Antibody Fv designs against a staphylococcal SprT-like protein

Target, SprT-like protein from Staphylococcus: MNNQELQKLTESIAMNDFNQPFQHRVFFNKRLRTTGGRYMLESHHIEINPKQYETYGKQALIDIIKHELCHYFLHIEGKGYQHKD

Starting Fv: VH: DVQLQESGPSLVKPSQTLSLTCSVTGDSVRRLILSWIRKFPGNRLEYMGFVMSSGETHYNPSLKSRISITRDTSKNQYYLDLNSVTTEDTATYYCANNGGDYWGQGTLVTVSA VL: DIVLTQSPATLSVTPGNSVSLSCRASQSVIFFLHWYQQKSHESPRLLIKYADILESGIPSRFSGSGSGTDFTLSINSVETEDFGMYFCQQNLSSVRTFGGGTKLEIK

A model of the two together, with the target as the first chain:
């Protein structure tokens, strides 16, 4: 899986499971050692450890993406961006 | 547990507007991502569309000129309006969540003079 | 729109035998391909998500495979309750689409 496919997957999970668009970037970072992924507060980017997909497969990747999207959306909502309900 | 139930008329005349309601229990339409799907005679399924919490709409392009999907969070309801119906709109109409693990029982709508 | 083509349209099988159902996409859906079962007078039931992940509560005789454009649903040792319609569905695009379905019937 390449970064373009990861971007599409993450955008689709955001829409399908969170009812919100993911509007920033996601990419694999091979320098991640022990963490499955991370959300970058300043840039709003998500980084994914490619070893998680390579070692544990599709479900692990999906779960990590959902976890990082939770951080992304909570951070965006904490800034008041989604306070329209 | 989450339950979805469709309601509305079972018979609509050509050129009228078909209006359906999906009532939700066990969760909120604010959190659930709901969609309308229909099954035609002959067992063909068609995804009709959904609306996001932001108000952004995602409609099947073949229906875009005729369809409106809305929700009311205070009533915990999700709505479908389909304008200018013809006999080709005869189908069983379902509401379902985007994950596809919760479906209403469906309501048959016949469009006939 | 992403068109999903299912084959065969009808599949006749004797209970106890194994079958495979095909779904082909007009363009890559990566692995955003899901399988549903619909029996007479019932709503669709999710069987397989993301091409090969078995939904909770679905018997292990069901399995999925494939990626990109070519996908397969397999049923090992078909049981009498398995007869009905089977649909693939993609949600990579916000314009979600279903395949035309495969009817699984008793031989």
């Amino acid at each position: 899986m390449n970064n373009q496919e990861l971007q599409k997957l993450t955008e689709s999970i955001a829409m399908n499971d969170f009812n919100q668009p993911f509007q920033h970037r996601v990419f694999f970072n091979k320098r991640l050692r022990t963490t499955g992924g991370r959300y970058m507060l300043e840039s709003h980017h998500i980084e994914i450890n490619p070893k998680q997909y390579e070692t544990y497969g599709k479900q692990a990747l999906i779960d990590i993406i959902k976890h990082e999207l939770c951080h992304y959306f909570l951070h965006i909502e904490g800034k008041g961006y989604q306070h329209k309900d | 547990d989450v339950q979805l139930q469709e309601s509305g008329p079972s018979l609509v005349k050509p050129s009228q507007t078909l209006s359906l309601t999906c009532s939700v229990t066990g969760d909120s339409v604010r959190r659930l991502i709901l969609s309308w799907i229909r099954k035609f005679p002959g067992n063909r399924l068609e995804y009709m569309g959904f609306v996001m919490s932001s108000g952004e709409t995602h409609y099947n392009p073949s229906l875009k000129s005729r369809i409106s999907i809305t929700r009311d969070t205070s009533k915990n309801q999700y709505y479908l309006d389909l304008n200018s119906v013809t006999t080709e709109d005869t189908a069983t109409y379902y509401c379902a969540n985007n994950g596809g693990d919760y479906w209403g029982q469906g309501t048959l709508v016949t469009v006939s003079a | 729109d992403i068109v999903l083509t299912q084959s065969p349209a009808t599949l006749s099988v004797t209970p106890g035998n194994s079958v495979s159902l095909s779904c082909r996409a007009s363009q890559s859906v990566i692995f955003f391909l899901h399988w549903y079962q619909q029996k007479s007078h019932e709503s669709p039931r999710l069987l397989i998500k993301y091409a090969d992940i078995l939904e909770s509560g679905i018997p292990s005789r069901f399995s999925g495979s494939g990626s990109g454009t070519d996908f397969t649903l397999s049923i090992n040792s078909v049981e009498t309750e398995d007869f009905g319609m089977y649909f693939c569905q993609q949600n990579l695009s916000s314009v979600r689409t279903f395949g035309g379905g495969t009817k699984l019937e008793i031989k």

The site is mostly helical. Target residues Glu5 to Asp17 and Lys58 to Ile62 lie mainly against the light chain, while Met15 and the loop from Asn19 to Pro21 meet the heavy chain. Binder residues are marked heavy or light and numbered sequentially along each chain; unmarked residues are the target's. Every structure and outcome here is computed, and none is measured. The starting Fv serves as the first lead.

The first design combines heavy Leu32Gly/His58Ile with light Asp52Gln. The old heavy residues only graze Asn19 and Met15, respectively, while light Asp52, in CDR-L2, forms a salt bridge with Lys58. Binding is predicted to be far weaker. No reliable pose emerges, so lost charge pairing and a loosened CDR-H1 are only possibilities.

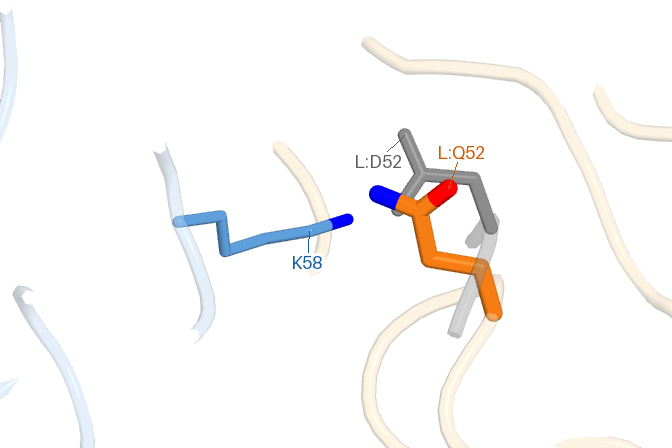
Light Asp52Gln beside Lys58, with the old side chain gray, the new one orange and the target blue. Throughout, dashed lines are the polar contacts of just the one model drawn; the text follows the consensus of the predictions, so the two can differ.

Heavy Ile33Leu comes with light Ile30Val/Leu92Lys. Heavy Ile33, in CDR-H1, rests on Asn16, Asp17 and Asn19; light Ile30 lies against Glu5 and Lys8, and light Leu92 makes a backbone hydrogen bond to Ser12. The calculation strongly disfavors this set. The binder cannot be placed with confidence, leaving the cause unresolved.

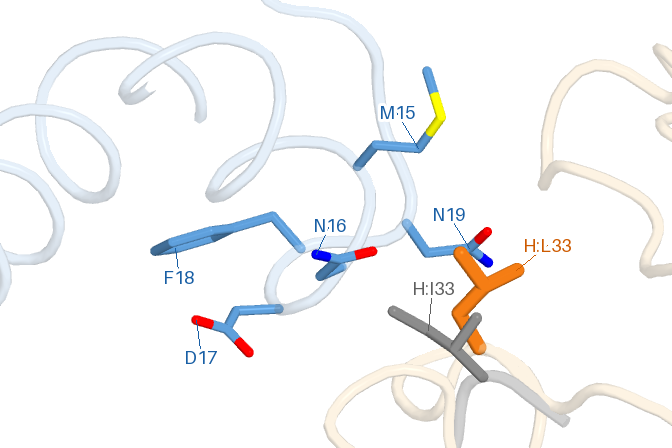
Heavy Ile33Leu with target residues Met15 through Asn19.

Heavy Asn98Gly and light Asn91Asp/Ser94Glu alter both CDR3 loops. Heavy Asn98 contacts Asn16, light Asn91 makes backbone hydrogen bonds to Ser12 and Asn16, and light Ser94 touches Met15. The design is predicted to bind more tightly and becomes the current lead. In a shifted pose, heavy Gly98 bonds to Asn19 through its backbone, light Asp91 hydrogen-bonds to Ser12 and Asn16, and light Glu94 has no steady partner. Heavy Arg31 pairs with Glu77, and heavy Ile33 reaches Met15. Glycine may make room for this seating, though no change is tested alone.

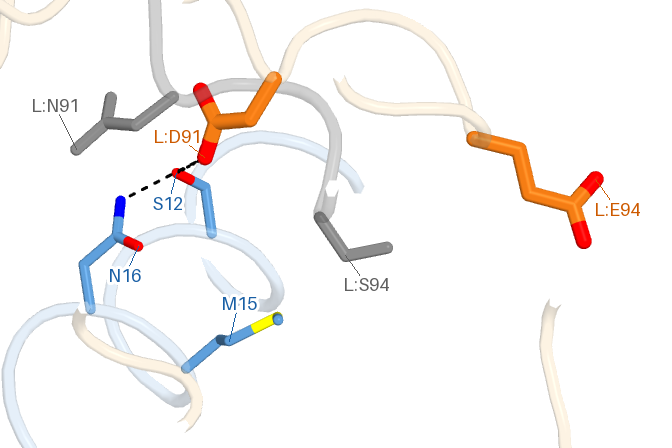
Light Asn91Asp/Ser94Glu near Ser12, Met15 and Asn16.

In heavy Leu32Thr/His58Lys, the CDR-H1 leucine being replaced lies against Asn19, and the CDR-H2 histidine has no lasting target contact. The pair is expected to enhance affinity and is carried forward. Heavy Thr32 only brushes Asn19 and heavy Lys58 stays free of the target, so the contacts do not explain the gain.

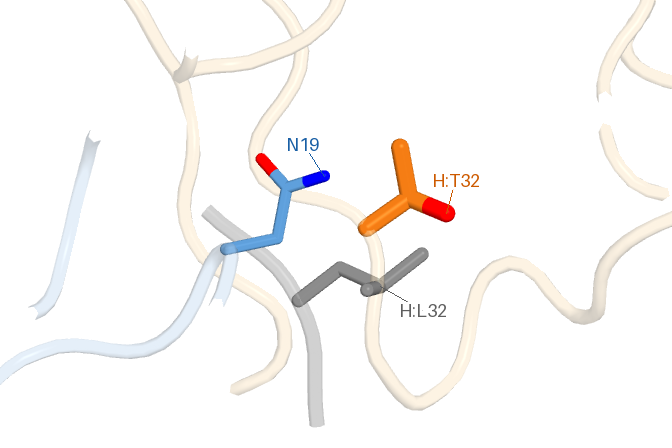
Heavy Leu32Thr next to Asn19.

Light Ala51Ser/Ile53Thr makes CDR-L2 more polar where the alanine skims Lys58 and the isoleucine rests on Gln59. This is predicted to destabilize the complex greatly. The pose moves, light Thr53 hydrogen-bonds to Lys8, and light Tyr50 loses Leu9 and Ser12. The new bond apparently does not compensate for reseating the loop.

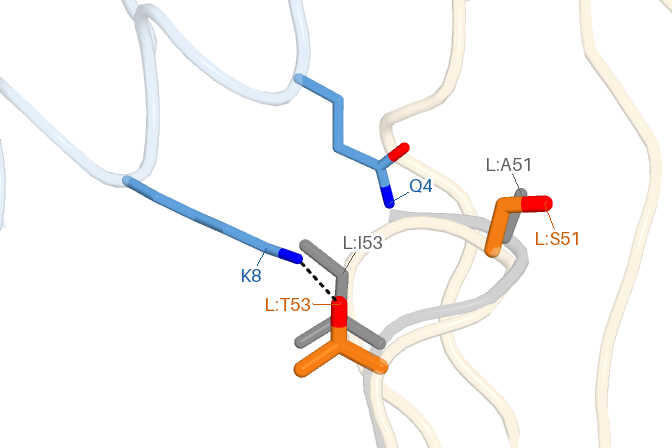
Light Ala51Ser/Ile53Thr near Gln4 and Lys8, with the old binder laid onto the new pose.

Heavy Ile33Glu/Gly98Ala changes an isoleucine that now spans Met15, Asn19, Gln20 and Pro21, and the glycine bonded to Asn19. A large reduction in affinity is expected. No dependable pose results, but a carboxylate plausibly suits the nonpolar surfaces of Met15 and Pro21 poorly.

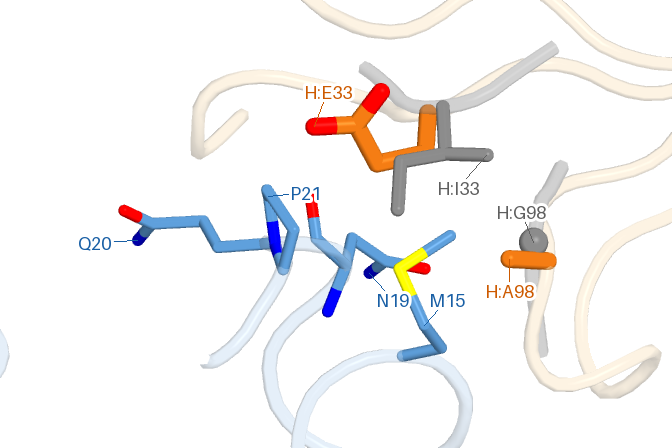
Heavy Ile33Glu/Gly98Ala with Met15, Asn19, Gln20 and Pro21.

Light Phe32Leu/Leu92Phe exchanges side chains between CDR-L1 and CDR-L3. The phenylalanine covers Lys8, Leu9 and Ser12, and the leucine touches Lys8. The swap is predicted to boost binding, making it the current lead. Light Leu32 keeps the same partners, and light Phe92 extends over Glu5 as well as Lys8. Light Tyr50 trades Leu9 and Ser12 for a hydrogen bond to Asp17. The ring may help by covering the aliphatic stems of the charged helix residues.

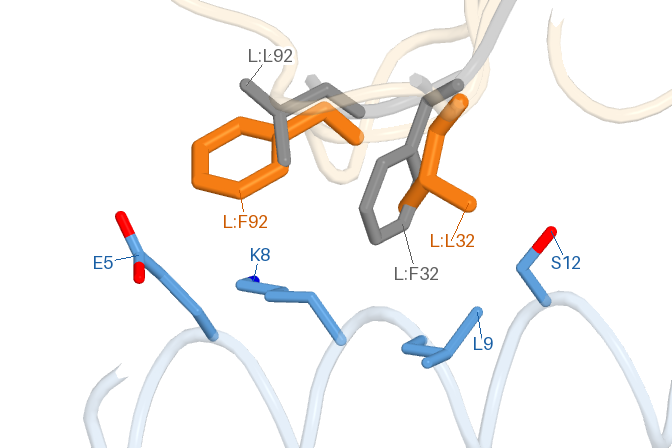
Light Phe32Leu/Leu92Phe along Glu5, Lys8, Leu9 and Ser12.

Heavy Phe50Ile with light Leu32Val replaces the CDR-H2 ring on Met15 and the leucine on Lys8, Leu9 and Ser12. The calculation disfavors the pair by a wide margin. Heavy Ile50 still meets Met15, but light Val32 hardly reaches the helix, and heavy Ile33 loses a backbone hydrogen bond that it makes to Asn19 in the current lead. Valine is probably too short here.

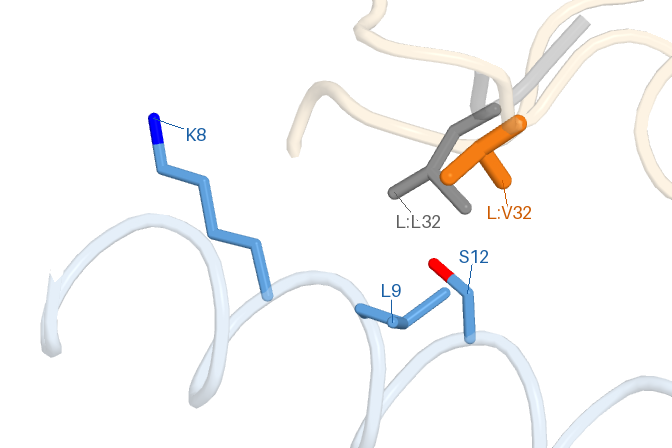
Light Leu32Val facing Lys8, Leu9 and Ser12.

Heavy Glu56Tyr/Gly98Phe puts rings in place of a glutamate that grazes Gln23 and the glycine bonded to Asn19. Binding is predicted to diminish. Heavy Tyr56 finds no steady partner, while heavy Phe98 contacts Met15 and Asn16 but lacks the Asn19 bond. Heavy Ile33 loses Gln20, Pro21 and its own Asn19 bond, suggesting that the added bulk displaces the target loop.

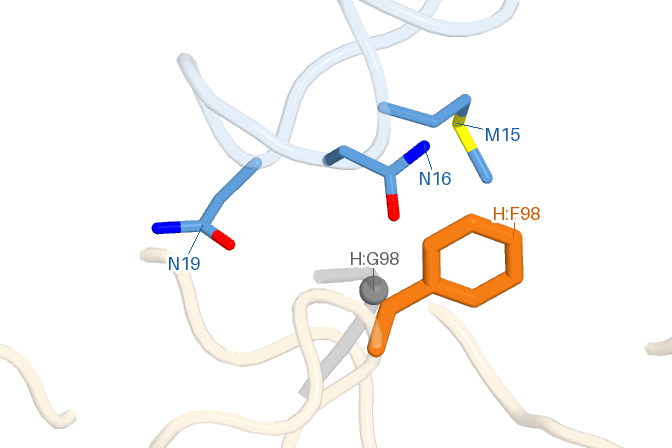
Heavy Gly98Phe with Met15, Asn16 and Asn19.

Light Asp52Leu/Asp91Glu changes the aspartates that pair with Lys58 and hydrogen-bond to Ser12 and Asn16. The design is predicted to bind much more weakly. Light Leu52 touches Lys58 without a salt bridge. Light Glu91 keeps its bonds, but light Arg96 loses its bond to Asn16, and the backbone bonds of light Tyr50 to Lys58 and heavy Ile33 to Asn19 disappear. Either the lost polar partner or the longer acid could upset this network.

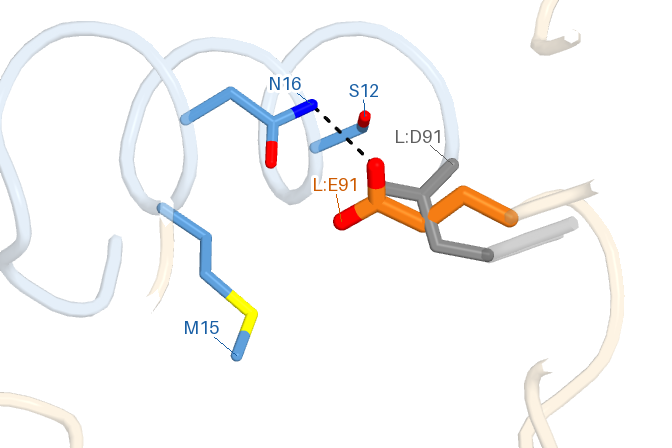
Light Asp91Glu near Ser12, Met15 and Asn16.

Heavy Gly98Leu and light Asp91Gln enlarge the residues bonded to Asn19 and to Ser12 and Asn16, respectively. The calculation disfavors them. Both retain those bonds, and heavy Leu98 settles against Met15, Asn19 and Gln20, but heavy Ile33 loses Met15 and Asn19. The leucine seems to compete for surface that is already covered.

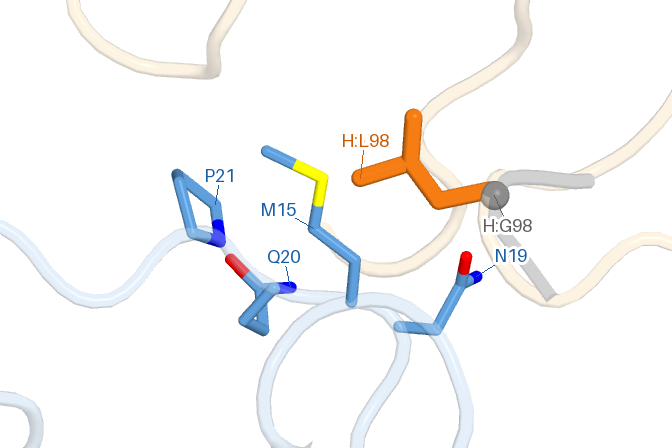
Heavy Gly98Leu with Met15, Asn19, Gln20 and Pro21.

Heavy Phe50Val accompanies light Phe31Tyr. The heavy ring lies on Met15, and the light ring, in CDR-L1, sits among Met1, Leu9, Lys58 and Ile62. Affinity is expected to fall. Heavy Val50 no longer holds Met15, light Tyr31 loses Ile62, and heavy Ile33 loses its Asn19 bond. A hydroxyl may fit poorly in that largely nonpolar patch, though the valine could also contribute.

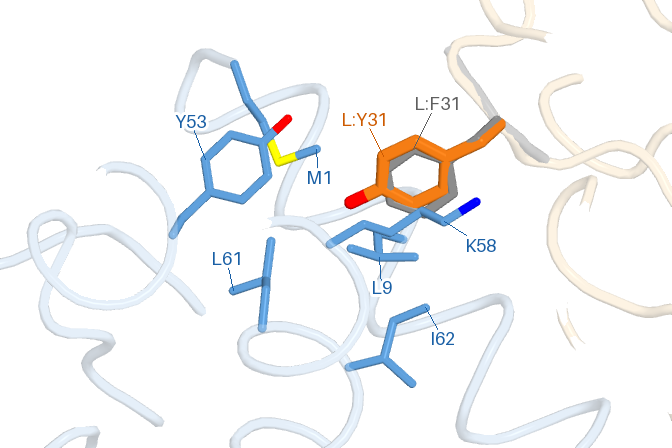
Light Phe31Tyr among Met1, Leu9, Tyr53, Lys58, Leu61 and Ile62.

Heavy Ser54Asn with light Asp52Asn alters a serine that skims Asp85 and the aspartate paired with Lys58. Predicted binding is about the same, and the current lead stays. Heavy Asn54 brushes Gln23, and light Asn52 hydrogen-bonds to Lys58. A short polar side chain therefore appears sufficient there, even without charge.

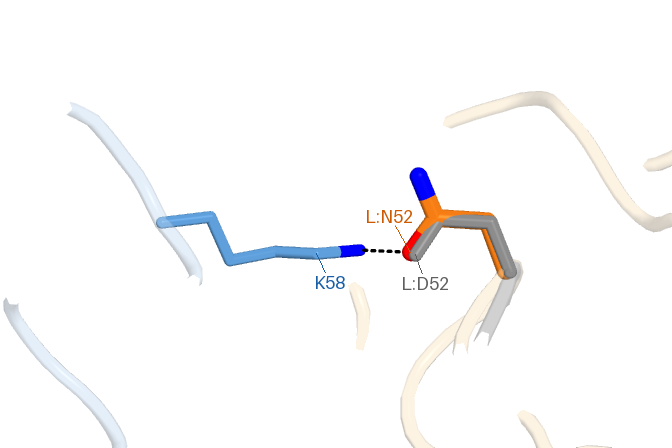
Light Asp52Asn beside Lys58.

Heavy Gly98Val joins light Ile30Lys/Phe31Asn. The glycine bonds to Asn19, the isoleucine contacts Glu5, and the phenylalanine occupies the patch around Leu9 and Ile62. The set is predicted to destabilize the complex severely. No trustworthy pose is found; losing the nonpolar CDR-L1 contacts and crowding heavy position 98 are both plausible causes.

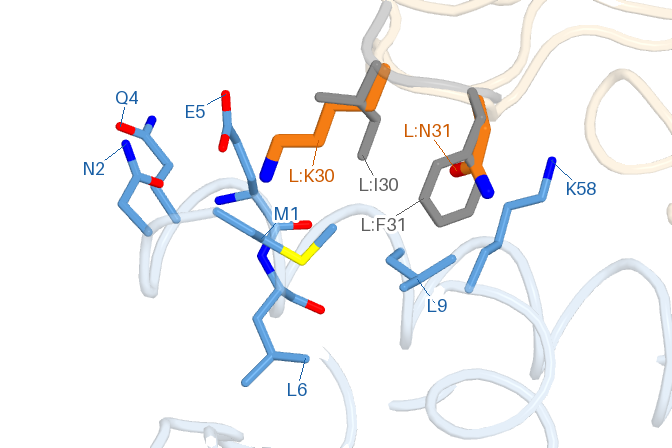
Light Ile30Lys/Phe31Asn laid onto the earlier design's pose, near Met1, Glu5, Leu9 and Lys58.

Heavy Ile33Arg is combined with light Leu32Val/Glu94Asp. The isoleucine covers Met15 and Asn19 through Pro21, the leucine meets Lys8, Leu9 and Ser12, and the glutamate has no steady contact. Binding is predicted to diminish sharply. Heavy Arg33 keeps only Met15 and Asn19, without the backbone bond, light Val32 again falls short, and light Asp94 remains free. Poorer packing in both chains is the likely cause.

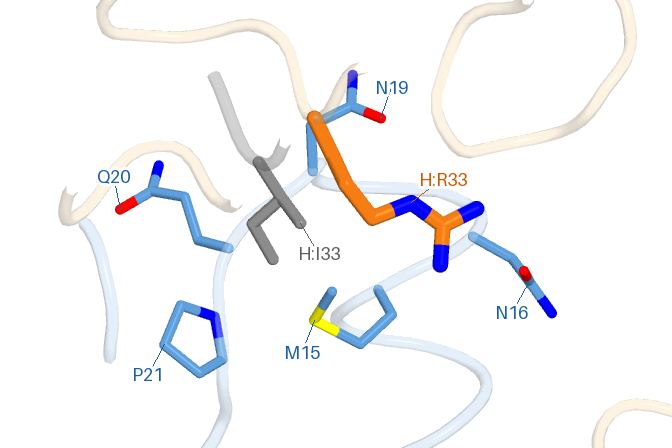
Heavy Ile33Arg with Met15, Asn16, Asn19, Gln20 and Pro21.

Heavy Phe50Leu and light Glu94Arg replace the ring on Met15 and reverse a charge that has no lasting partner. Expected affinity is essentially unchanged, so neither is kept. Heavy Leu50 only grazes Met15, and light Arg94 stays unengaged. The ring thus seems dispensable, which points more toward the accompanying light changes in the designs carrying heavy Ile50 or Val50.

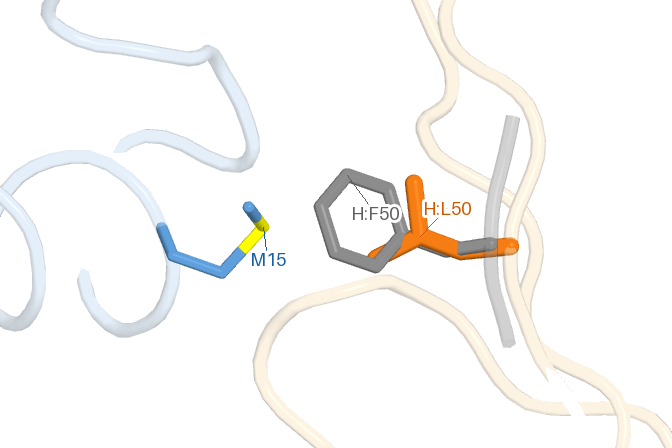
Heavy Phe50Leu next to Met15.

The best design overall carries heavy Leu32Thr/His58Lys/Asn98Gly and light Phe32Leu/Asn91Asp/Leu92Phe/Ser94Glu. It is predicted to bind far more tightly than the start, with a confidently modelled interface.

Its sequence: VH: DVQLQESGPSLVKPSQTLSLTCSVTGDSVRRTILSWIRKFPGNRLEYMGFVMSSGETKYNPSLKSRISITRDTSKNQYYLDLNSVTTEDTATYYCANGGGDYWGQGTLVTVSA VL: DIVLTQSPATLSVTPGNSVSLSCRASQSVIFLLHWYQQKSHESPRLLIKYADILESGIPSRFSGSGSGTDFTLSINSVETEDFGMYFCQQDFSEVRTFGGGTKLEIK

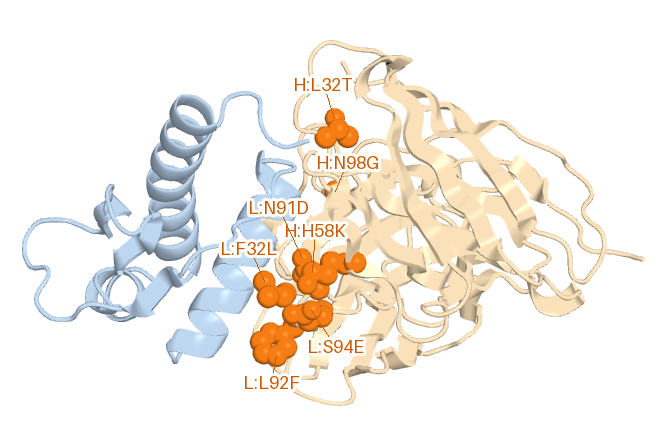
The whole final complex, with the target pale blue, the binder pale orange and side chains that differ from the start as orange spheres.

The predictions favor nonpolar cover along the target's first helix: light Ile30 on Glu5, light Phe92 on Glu5 and Lys8, light Leu32 on Lys8, Leu9 and Ser12, and light Phe31 among Met1, Leu9 and Ile62. Polar partners complete this side, with light Asp91 at Ser12 and Asn16, light Arg96 at Asn16, light Lys49 and Tyr50 at Asp17, and aspartate or asparagine at light 52 for Lys58. At the target loop, they favor heavy Ile33 across Met15 and Pro21 and glycine at heavy 98, both making backbone bonds to Asn19. Heavy 50 accepts phenylalanine or leucine, and light 94 appears to accept either charge.

The calculation disfavors designs with charge at heavy 33, a side chain in place of heavy Gly98, valine at light 32, longer residues at light 91, or more polar ones at light 31 and 53. Because every design combines changes, these preferences are inferred from groups and are not established for single residues.